# Fitting a helical minibinder to a blue copper domain

How can a pair of helices grip a surface made mostly of loops? The site on this target, a blue (type 1) copper domain-containing protein from Oligoflexus, mixes hydrophobic side chains with charged groups and exposed backbone. A binder has to cover the greasy parts without leaving buried polar groups unpaired.

Target sequence: MKRFLVILPLVITPFAFAKDHIITQKGKAFSESEITLAPGDNLIFKNDDDTSHNVFSAVEPMKFNLGIQKPGSEASHKFDSAGVAELRCAIHPKMKIKVTVK

Starting design, 94 residues: QQQQEQEEEFMIFIIEQILQALEQIKGGSPEDAKAARRVLKSLIRNNFSDSEQWREVYKKIDRFLPPIDEDDDEKSLKKMEKYFKKVLEKLEEQ

Predicted starting complex, target first:
Amino acid sequence: MKRFLVILPLVITPFAFAKDHIITQKGKAFSESEITLAPGDNLIFKNDDDTSHNVFSAVEPMKFNLGIQKPGSEASHKFDSAGVAELRCAIHPKMKIKVTVK
Amino acid sequence: QQQQEQEEEFMIFIIEQILQALEQIKGGSPEDAKAARRVLKSLIRNNFSDSEQWREVYKKIDRFLPPIDEDDDEKSLKKMEKYFKKVLEKLEEQ
Repeated sequence: MKRFLVILPLVITPFAFAKDHIITQKGKAFSESEITLAPGDNLIFKNDDDTSHNVFSAVEPMKFNLGIQKPGSEASHKFDSAGVAELRCAIHPKMKIKVTVK
Repeated sequence: QQQQEQEEEFMIFIIEQILQALEQIKGGSPEDAKAARRVLKSLIRNNFSDSEQWREVYKKIDRFLPPIDEDDDEKSLKKMEKYFKKVLEKLEEQ
């Protein structure tokens, strides 16, 4: 009596976990001038300055405003859409970070 | 051009933040109102004072801004609020 062993191929798709990336705000500057993310990643903005800051993006598909961050507070944003955005501080307009999501 | 449209969208966000700061000054706790005054002055001076595009807006508003160490009076805050609401309406009409 012959037994046929049916081996189903195990398809292991790599499971990509969303990552948390930390950007600090100090000296009226972001800790990075640019950053690259994958879709679903989070940016966490930690205000390590003695003044208030903000993070906003004014253009689609990444249009958002994280509000005012008091000293010592943090705010975060999840980036689901591929694209490029320049995030700014509304209070300090020379504070910019370029975000690329791909 | 596309850069001019992007700067106008940034300015819409800035004006919305200015209007929010004015509400905090009027209706916030003493601590929140003090913080909102600092944010308001920084928003106006940092975004309008060096911009050729916004220089005429700054000239108009600068006359209502007291020195950084003094509180704004209620009448000047109302004039700023009315003016920025008109600027916002015009930007959003395009």

All structures and all verdicts on binding come from computation, not measurement. Each variant is built on and compared with the working design, the best so far. Residues mentioned here belong to the binder if numbered below 50, and otherwise to the target.

## 1. Positions 14 and 47

Is isoleucine 14 to lysine, with asparagine 47 to aspartate, a gain, a loss or neutral for binding?

Prediction: A loss. In the starting design, Ile14 on the first helix rests against target Ala90, while Asn47 on the second hydrogen-bonds to Ala90's backbone and touches Pro93. The variant cannot be placed reliably. Either new charge could be costly to bury here.

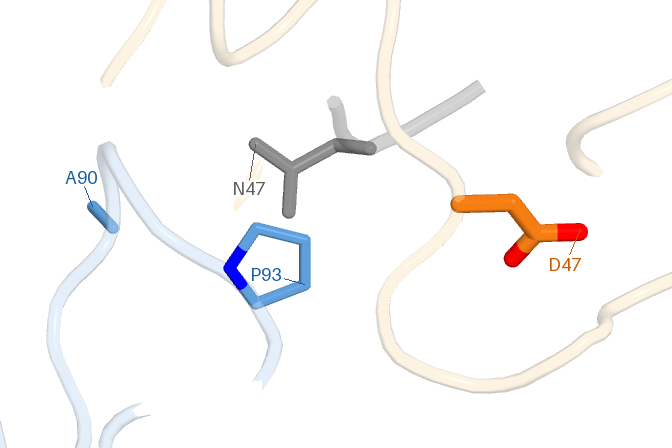
Asparagine 47 to aspartate near Ala90 and Pro93, with the old side chain gray, the new one orange and target residues blue. Each close-up shows one of several predicted models, with close polar atoms joined by dashes; the text counts only contacts that most of the models share.

## 2. Position 43

Does leucine 43 to isoleucine tend to improve or spoil binding?

Prediction: It tends to improve it. Leu43, on the second helix, lies against target Ala90 and Ile91, whereas isoleucine meets only Ile91. Its branching may fit better, though the contacts do not explain the gain. Ile43 enters the working design.

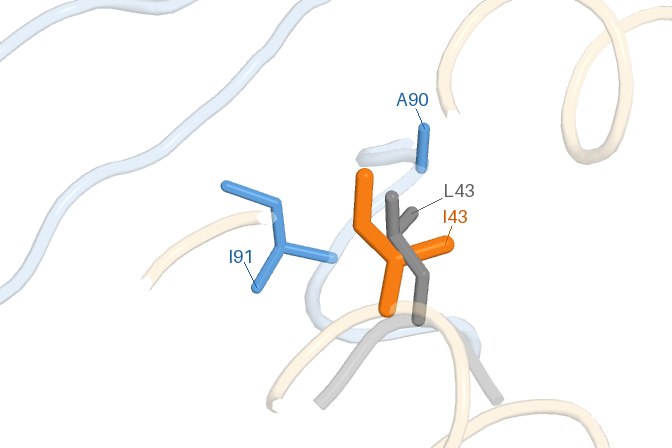
Leucine 43 to isoleucine beside target Ala90 and Ile91.

## 3. Position 13

Does phenylalanine 13 to threonine make the binder stick better?

Prediction: No, it makes binding much worse. Phe13 reaches from the first helix across target Phe56, Ala58, Lys63 and Asn65. With threonine, no dependable arrangement emerges. This short, branched side chain probably neither covers the patch nor finds a compensating hydrogen bond.

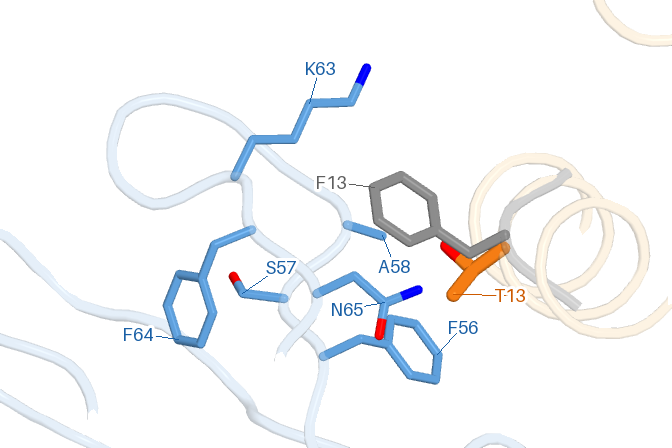
Phenylalanine 13 to threonine, overlaid on the earlier pose, near target Phe56, Lys63 and Asn65.

## 4. Position 7

Is glutamate 7 to tyrosine expected to enhance or reduce affinity?

Prediction: Expected to reduce it. Glu7, early in the first helix, only grazes target Arg88, and tyrosine finds no lasting partner. Losing a weak charge attraction may contribute, but so marginal a contact explains little.

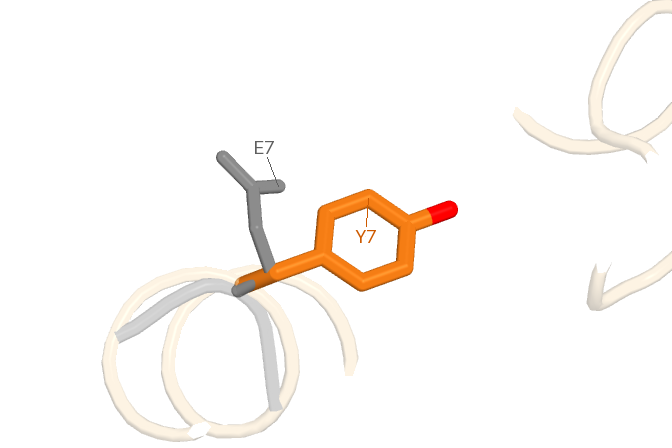
Glutamate 7 to tyrosine, with the old binder overlaid on the new pose and no target residue within drawing range.

## 5. Position 47

How should asparagine 47 to phenylalanine be labelled: gain, loss or neutral?

Prediction: A large loss. Phenylalanine cannot make Asn47's hydrogen bond to the target's Ala90 backbone, and the binder's placement becomes uncertain. The ring may also crowd the loop around Pro93.

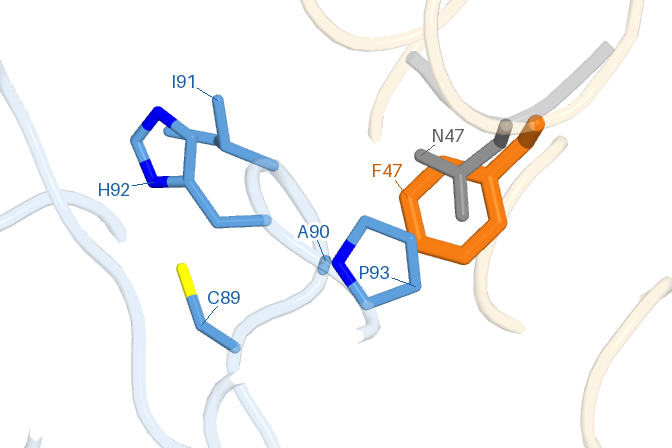
Asparagine 47 to phenylalanine beside target Cys89 through Pro93.

## 6. Positions 14 and 47

Could you say whether isoleucine 14 to tryptophan, with asparagine 47 to phenylalanine, improves or spoils binding?

Prediction: It spoils it badly. In the working design, Ile14 sits against target Phe56 and Ala90, and Asn47 holds the Ala90 backbone. The variant has no convincing fit. Since Phe47 alone does comparable damage, tryptophan evidently offers no rescue, but its own effect is unknown.

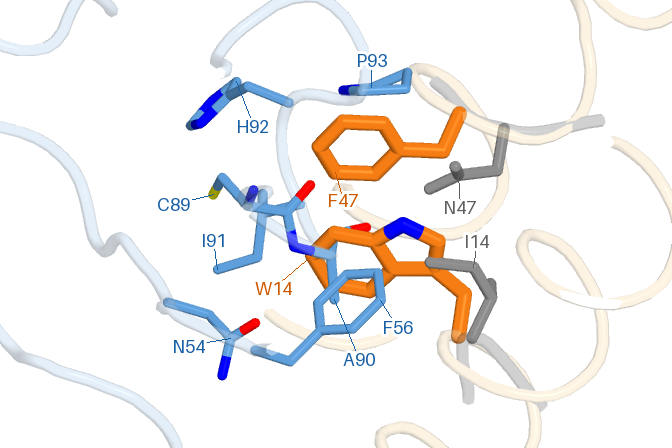
Isoleucine 14 to tryptophan and asparagine 47 to phenylalanine, overlaid on the earlier pose, near target Phe56, Ala90 and Pro93.

## 7. Positions 39 and 46

Do valine 39 to isoleucine and asparagine 46 to phenylalanine tighten the hold?

Prediction: No, binding is much worse. On the second helix, Val39 nestles against target Ile68 and Ile91, while Asn46 hydrogen-bonds to Ile91's backbone and touches Pro93. The modelled complex becomes unreliable. Added bulk at either position, or the missing hydrogen bond, could be responsible.

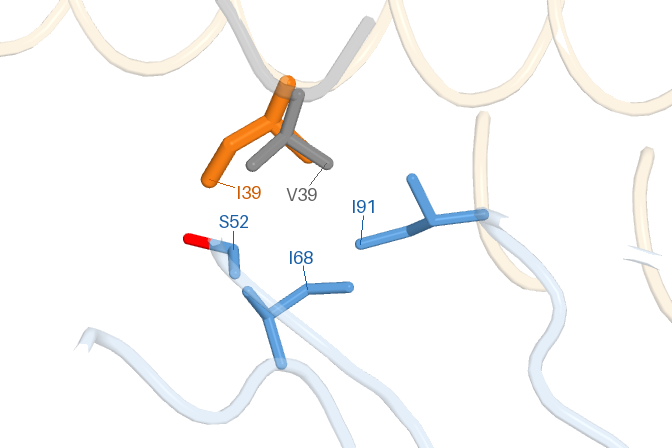
Valine 39 to isoleucine, overlaid on the earlier pose, near target Ser52, Ile68 and Ile91.

## 8. Position 10

Is phenylalanine 10 to tyrosine expected to be affinity-enhancing or affinity-reducing?

Prediction: Expected to be neither. Both rings reach from the first helix to target Phe56, Ala58 and Arg88. Tyrosine adds a hydrogen bond to the Glu86 backbone, which perhaps only repays the cost of taking its hydroxyl out of water. The working design keeps Phe10.

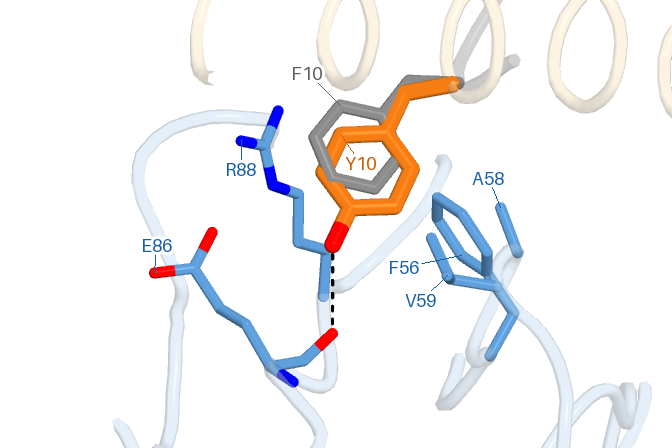
Phenylalanine 10 to tyrosine near target Phe56, Ala58, Glu86 and Arg88.

## 9. Positions 10 and 14

Gain, loss or neutral: phenylalanine 10 to glutamate, with isoleucine 14 to methionine?

Prediction: A large loss. Both original side chains lean on target Phe56, and without them no trustworthy pose appears. Glutamate might seem suited to nearby Arg88, but it puts charge beside a hydrophobic ring. Methionine's flexibility could also contribute.

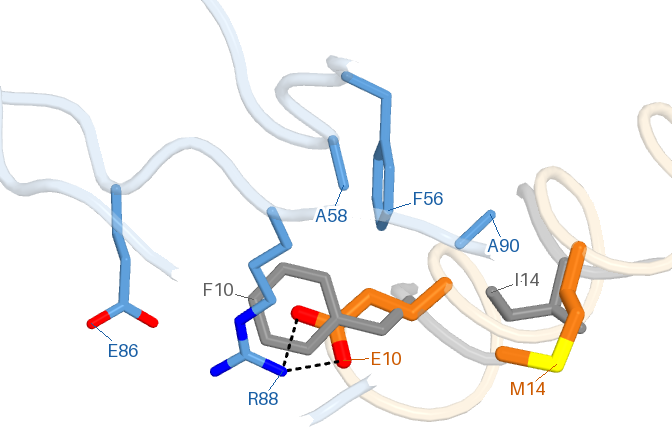
Phenylalanine 10 to glutamate and isoleucine 14 to methionine near target Phe56, Arg88 and Ala90.

## 10. Positions 32 and 46

Do aspartate 32 to leucine and asparagine 46 to glycine tend to help or harm binding?

Prediction: They harm it greatly. The second helix gives up Asp32's salt bridge to target Lys70 and Asn46's hydrogen bond to the Ile91 backbone, and its position on the target becomes doubtful. Glycine may also loosen the helix. The mutations' shares cannot be separated.

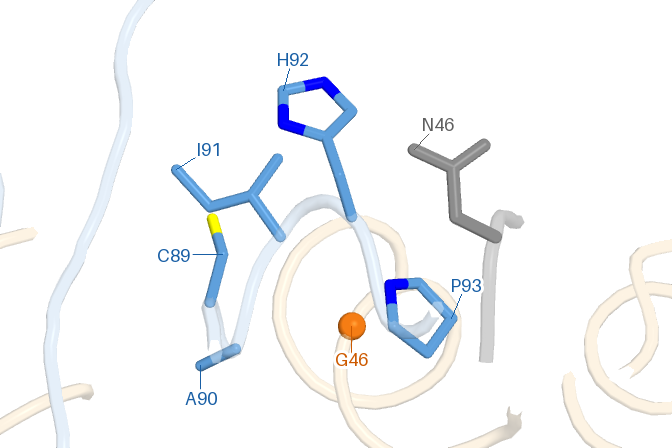
Asparagine 46 to glycine, overlaid on the earlier pose, beside target Cys89 through Pro93.

## 11. Position 13

In your view, does phenylalanine 13 to arginine strengthen binding?

Prediction: No, it makes binding worse. The binder adopts a different pose, with Arg13 making no consistent target contact. A positive charge probably suits the old ring's place, between target Phe56 and Lys63, poorly.

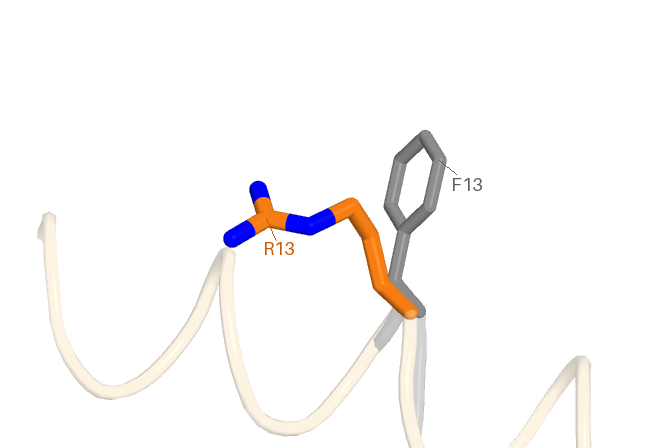
Phenylalanine 13 to arginine, with the old binder overlaid on the new pose and no target residue within drawing range.

## 12. Position 47

Is asparagine 47 to histidine expected to raise or lower affinity?

Prediction: Expected to lower it. Histidine preserves both the hydrogen bond to target Ala90's backbone and the contact with Pro93, yet binder Phe10 loses touch with Ala58. The larger side chain may nudge the binder, suggesting that size matters alongside hydrogen bonding.

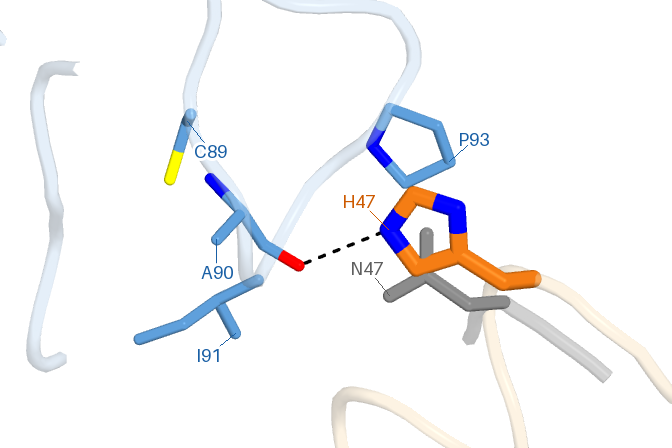
Asparagine 47 to histidine near target Cys89, Ala90, Ile91 and Pro93.

## 13. Positions 10 and 42

Which label fits phenylalanine 10 to isoleucine, with serine 42 to aspartate: gain, loss or neutral?

Prediction: A large gain. Ile10 keeps target Phe56 and Arg88 but lets go of Ala58. Asp42, on the second helix, brushes Ile91 as serine did, and now Thr51 too. Binder Glu9 regains a salt bridge to Lys63 seen in the starting design. The helices may seat better, but neither mutation can be credited alone. Both join the working design.

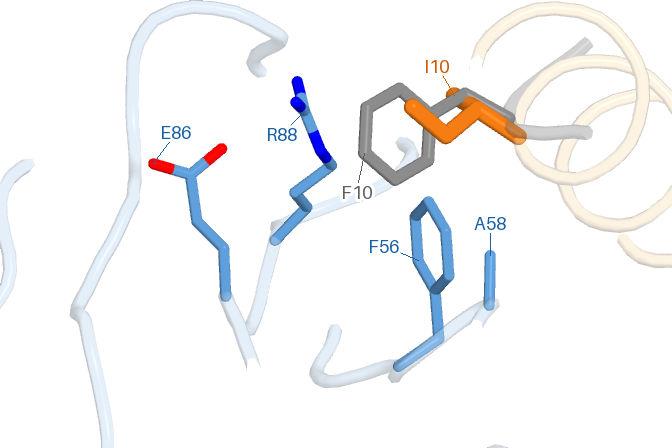
Phenylalanine 10 to isoleucine near target Phe56, Ala58, Glu86 and Arg88.

## 14. Positions 13 and 47

Would phenylalanine 13 to tryptophan, with asparagine 47 to valine, improve or spoil binding?

Prediction: It would spoil it badly. Trp13 leaves target Phe56, Ala58 and Lys63 for Asn54, Gly67, Ile68 and Ala90, retaining Asn65. Val47 touches Ile91 in place of Pro93 and cannot hydrogen-bond to Ala90. Binder Ile10 loses Arg88, while Arg38 gains a hydrogen bond to the Asp50 backbone. Together, the mutations seem to shift the binder into a poorer fit.

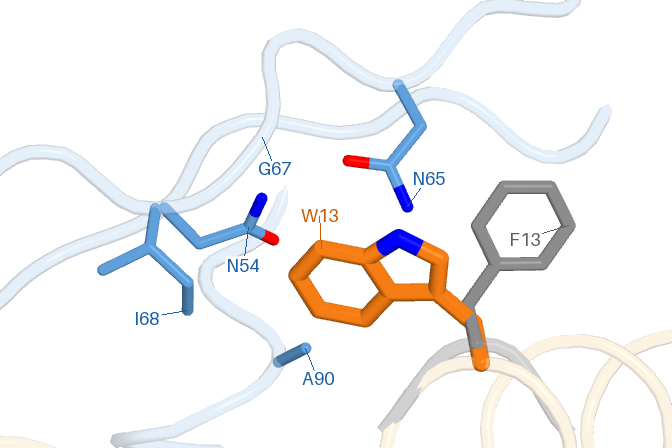
Phenylalanine 13 to tryptophan, with the old binder overlaid on the new pose, near target Asn54, Asn65, Ile68 and Ala90.

## 15. Position 17

Does glutamine 17 to valine help the binder stick?

Prediction: Yes, it improves binding. Valine, on the first helix, gives up glutamine's hydrogen bond to target Asn65 but stays against Ile68 and Ala90. Binder Phe13 now also reaches Ser57 and Phe64, and Glu9 rests against Lys63, although Asn47 loses Pro93. A compact hydrophobic side chain plausibly lets the helix settle closer. Val17 is carried forward.

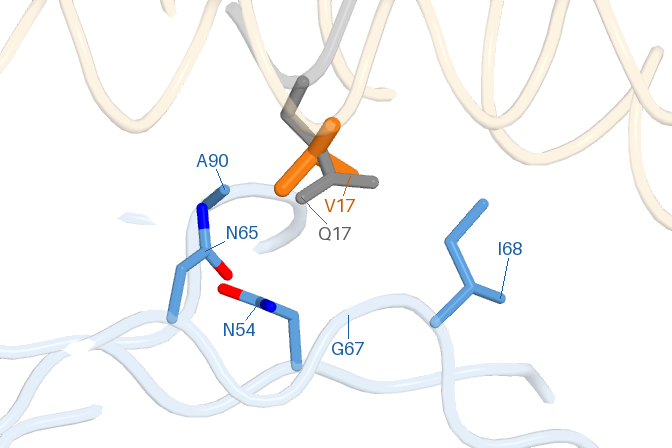
Glutamine 17 to valine near target Asn54, Asn65, Ile68 and Ala90.

## 16. Positions 13 and 39

Are phenylalanine 13 to asparagine and valine 39 to threonine expected to enhance or reduce affinity?

Prediction: Expected to do neither. Asn13 sheds most of the ring's packing, but keeps target Phe56 and a backbone hydrogen bond with Asn65, and adds a side-chain bond to Asn65. Thr39 retains Ile91 but not Ile68. Binder Glu9 gains Ala58, while Ile14 loses Phe56 and Glu16 loses its bond to Asn65. New polar bonding may offset the lost packing. The working design stands.

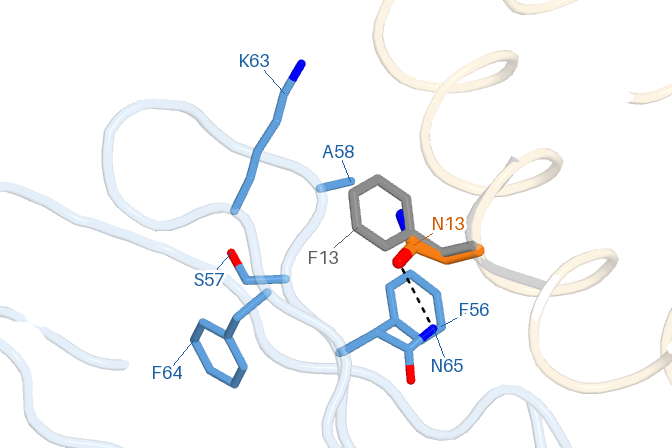
Phenylalanine 13 to asparagine near target Phe56, Lys63 and Asn65.

## What does this target want from a binder?

The best design combines leucine 43 to isoleucine, phenylalanine 10 to isoleucine, serine 42 to aspartate and glutamine 17 to valine. It is predicted to bind far better than the start, with a confidently modelled interface.

Final sequence: QQQQEQEEEIMIFIIEVILQALEQIKGGSPEDAKAARRVLKDIIRNNFSDSEQWREVYKKIDRFLPPIDEDDDEKSLKKMEKYFKKVLEKLEEQ

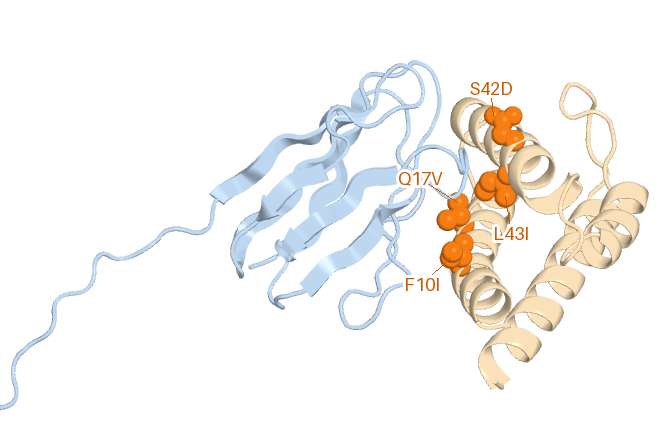
The final complex, with the target pale blue, the binder pale orange and side chains that differ from the start as orange spheres.

On the first helix, the predictions favor compact hydrophobic side chains: Ile10 and Ile14 against target Phe56, and Val17 against Ile68 and Ala90. Phe13 covers the patch from Phe56 to Asn65, though asparagine is tolerated there alongside Thr39.

On the second helix, they favor Val39 and Ile43 against target Ile91, with small amides, Asn46 and Asn47, bonding to the Ile91 and Ala90 backbone. Around this core, binder Glu9 and Asp32 pair with Lys63 and Lys70, while Glu16 and Gln20 hydrogen-bond to Asn65 and the Ile68 backbone.

The predictions argue against rings at 47, threonine or arginine at 13, and tyrosine at 7. Replacing Asn46 or putting charge at 10 or 14 also fares poorly, though only paired mutations test this. Overall, they favor a close fit over added bulk or extra contacts.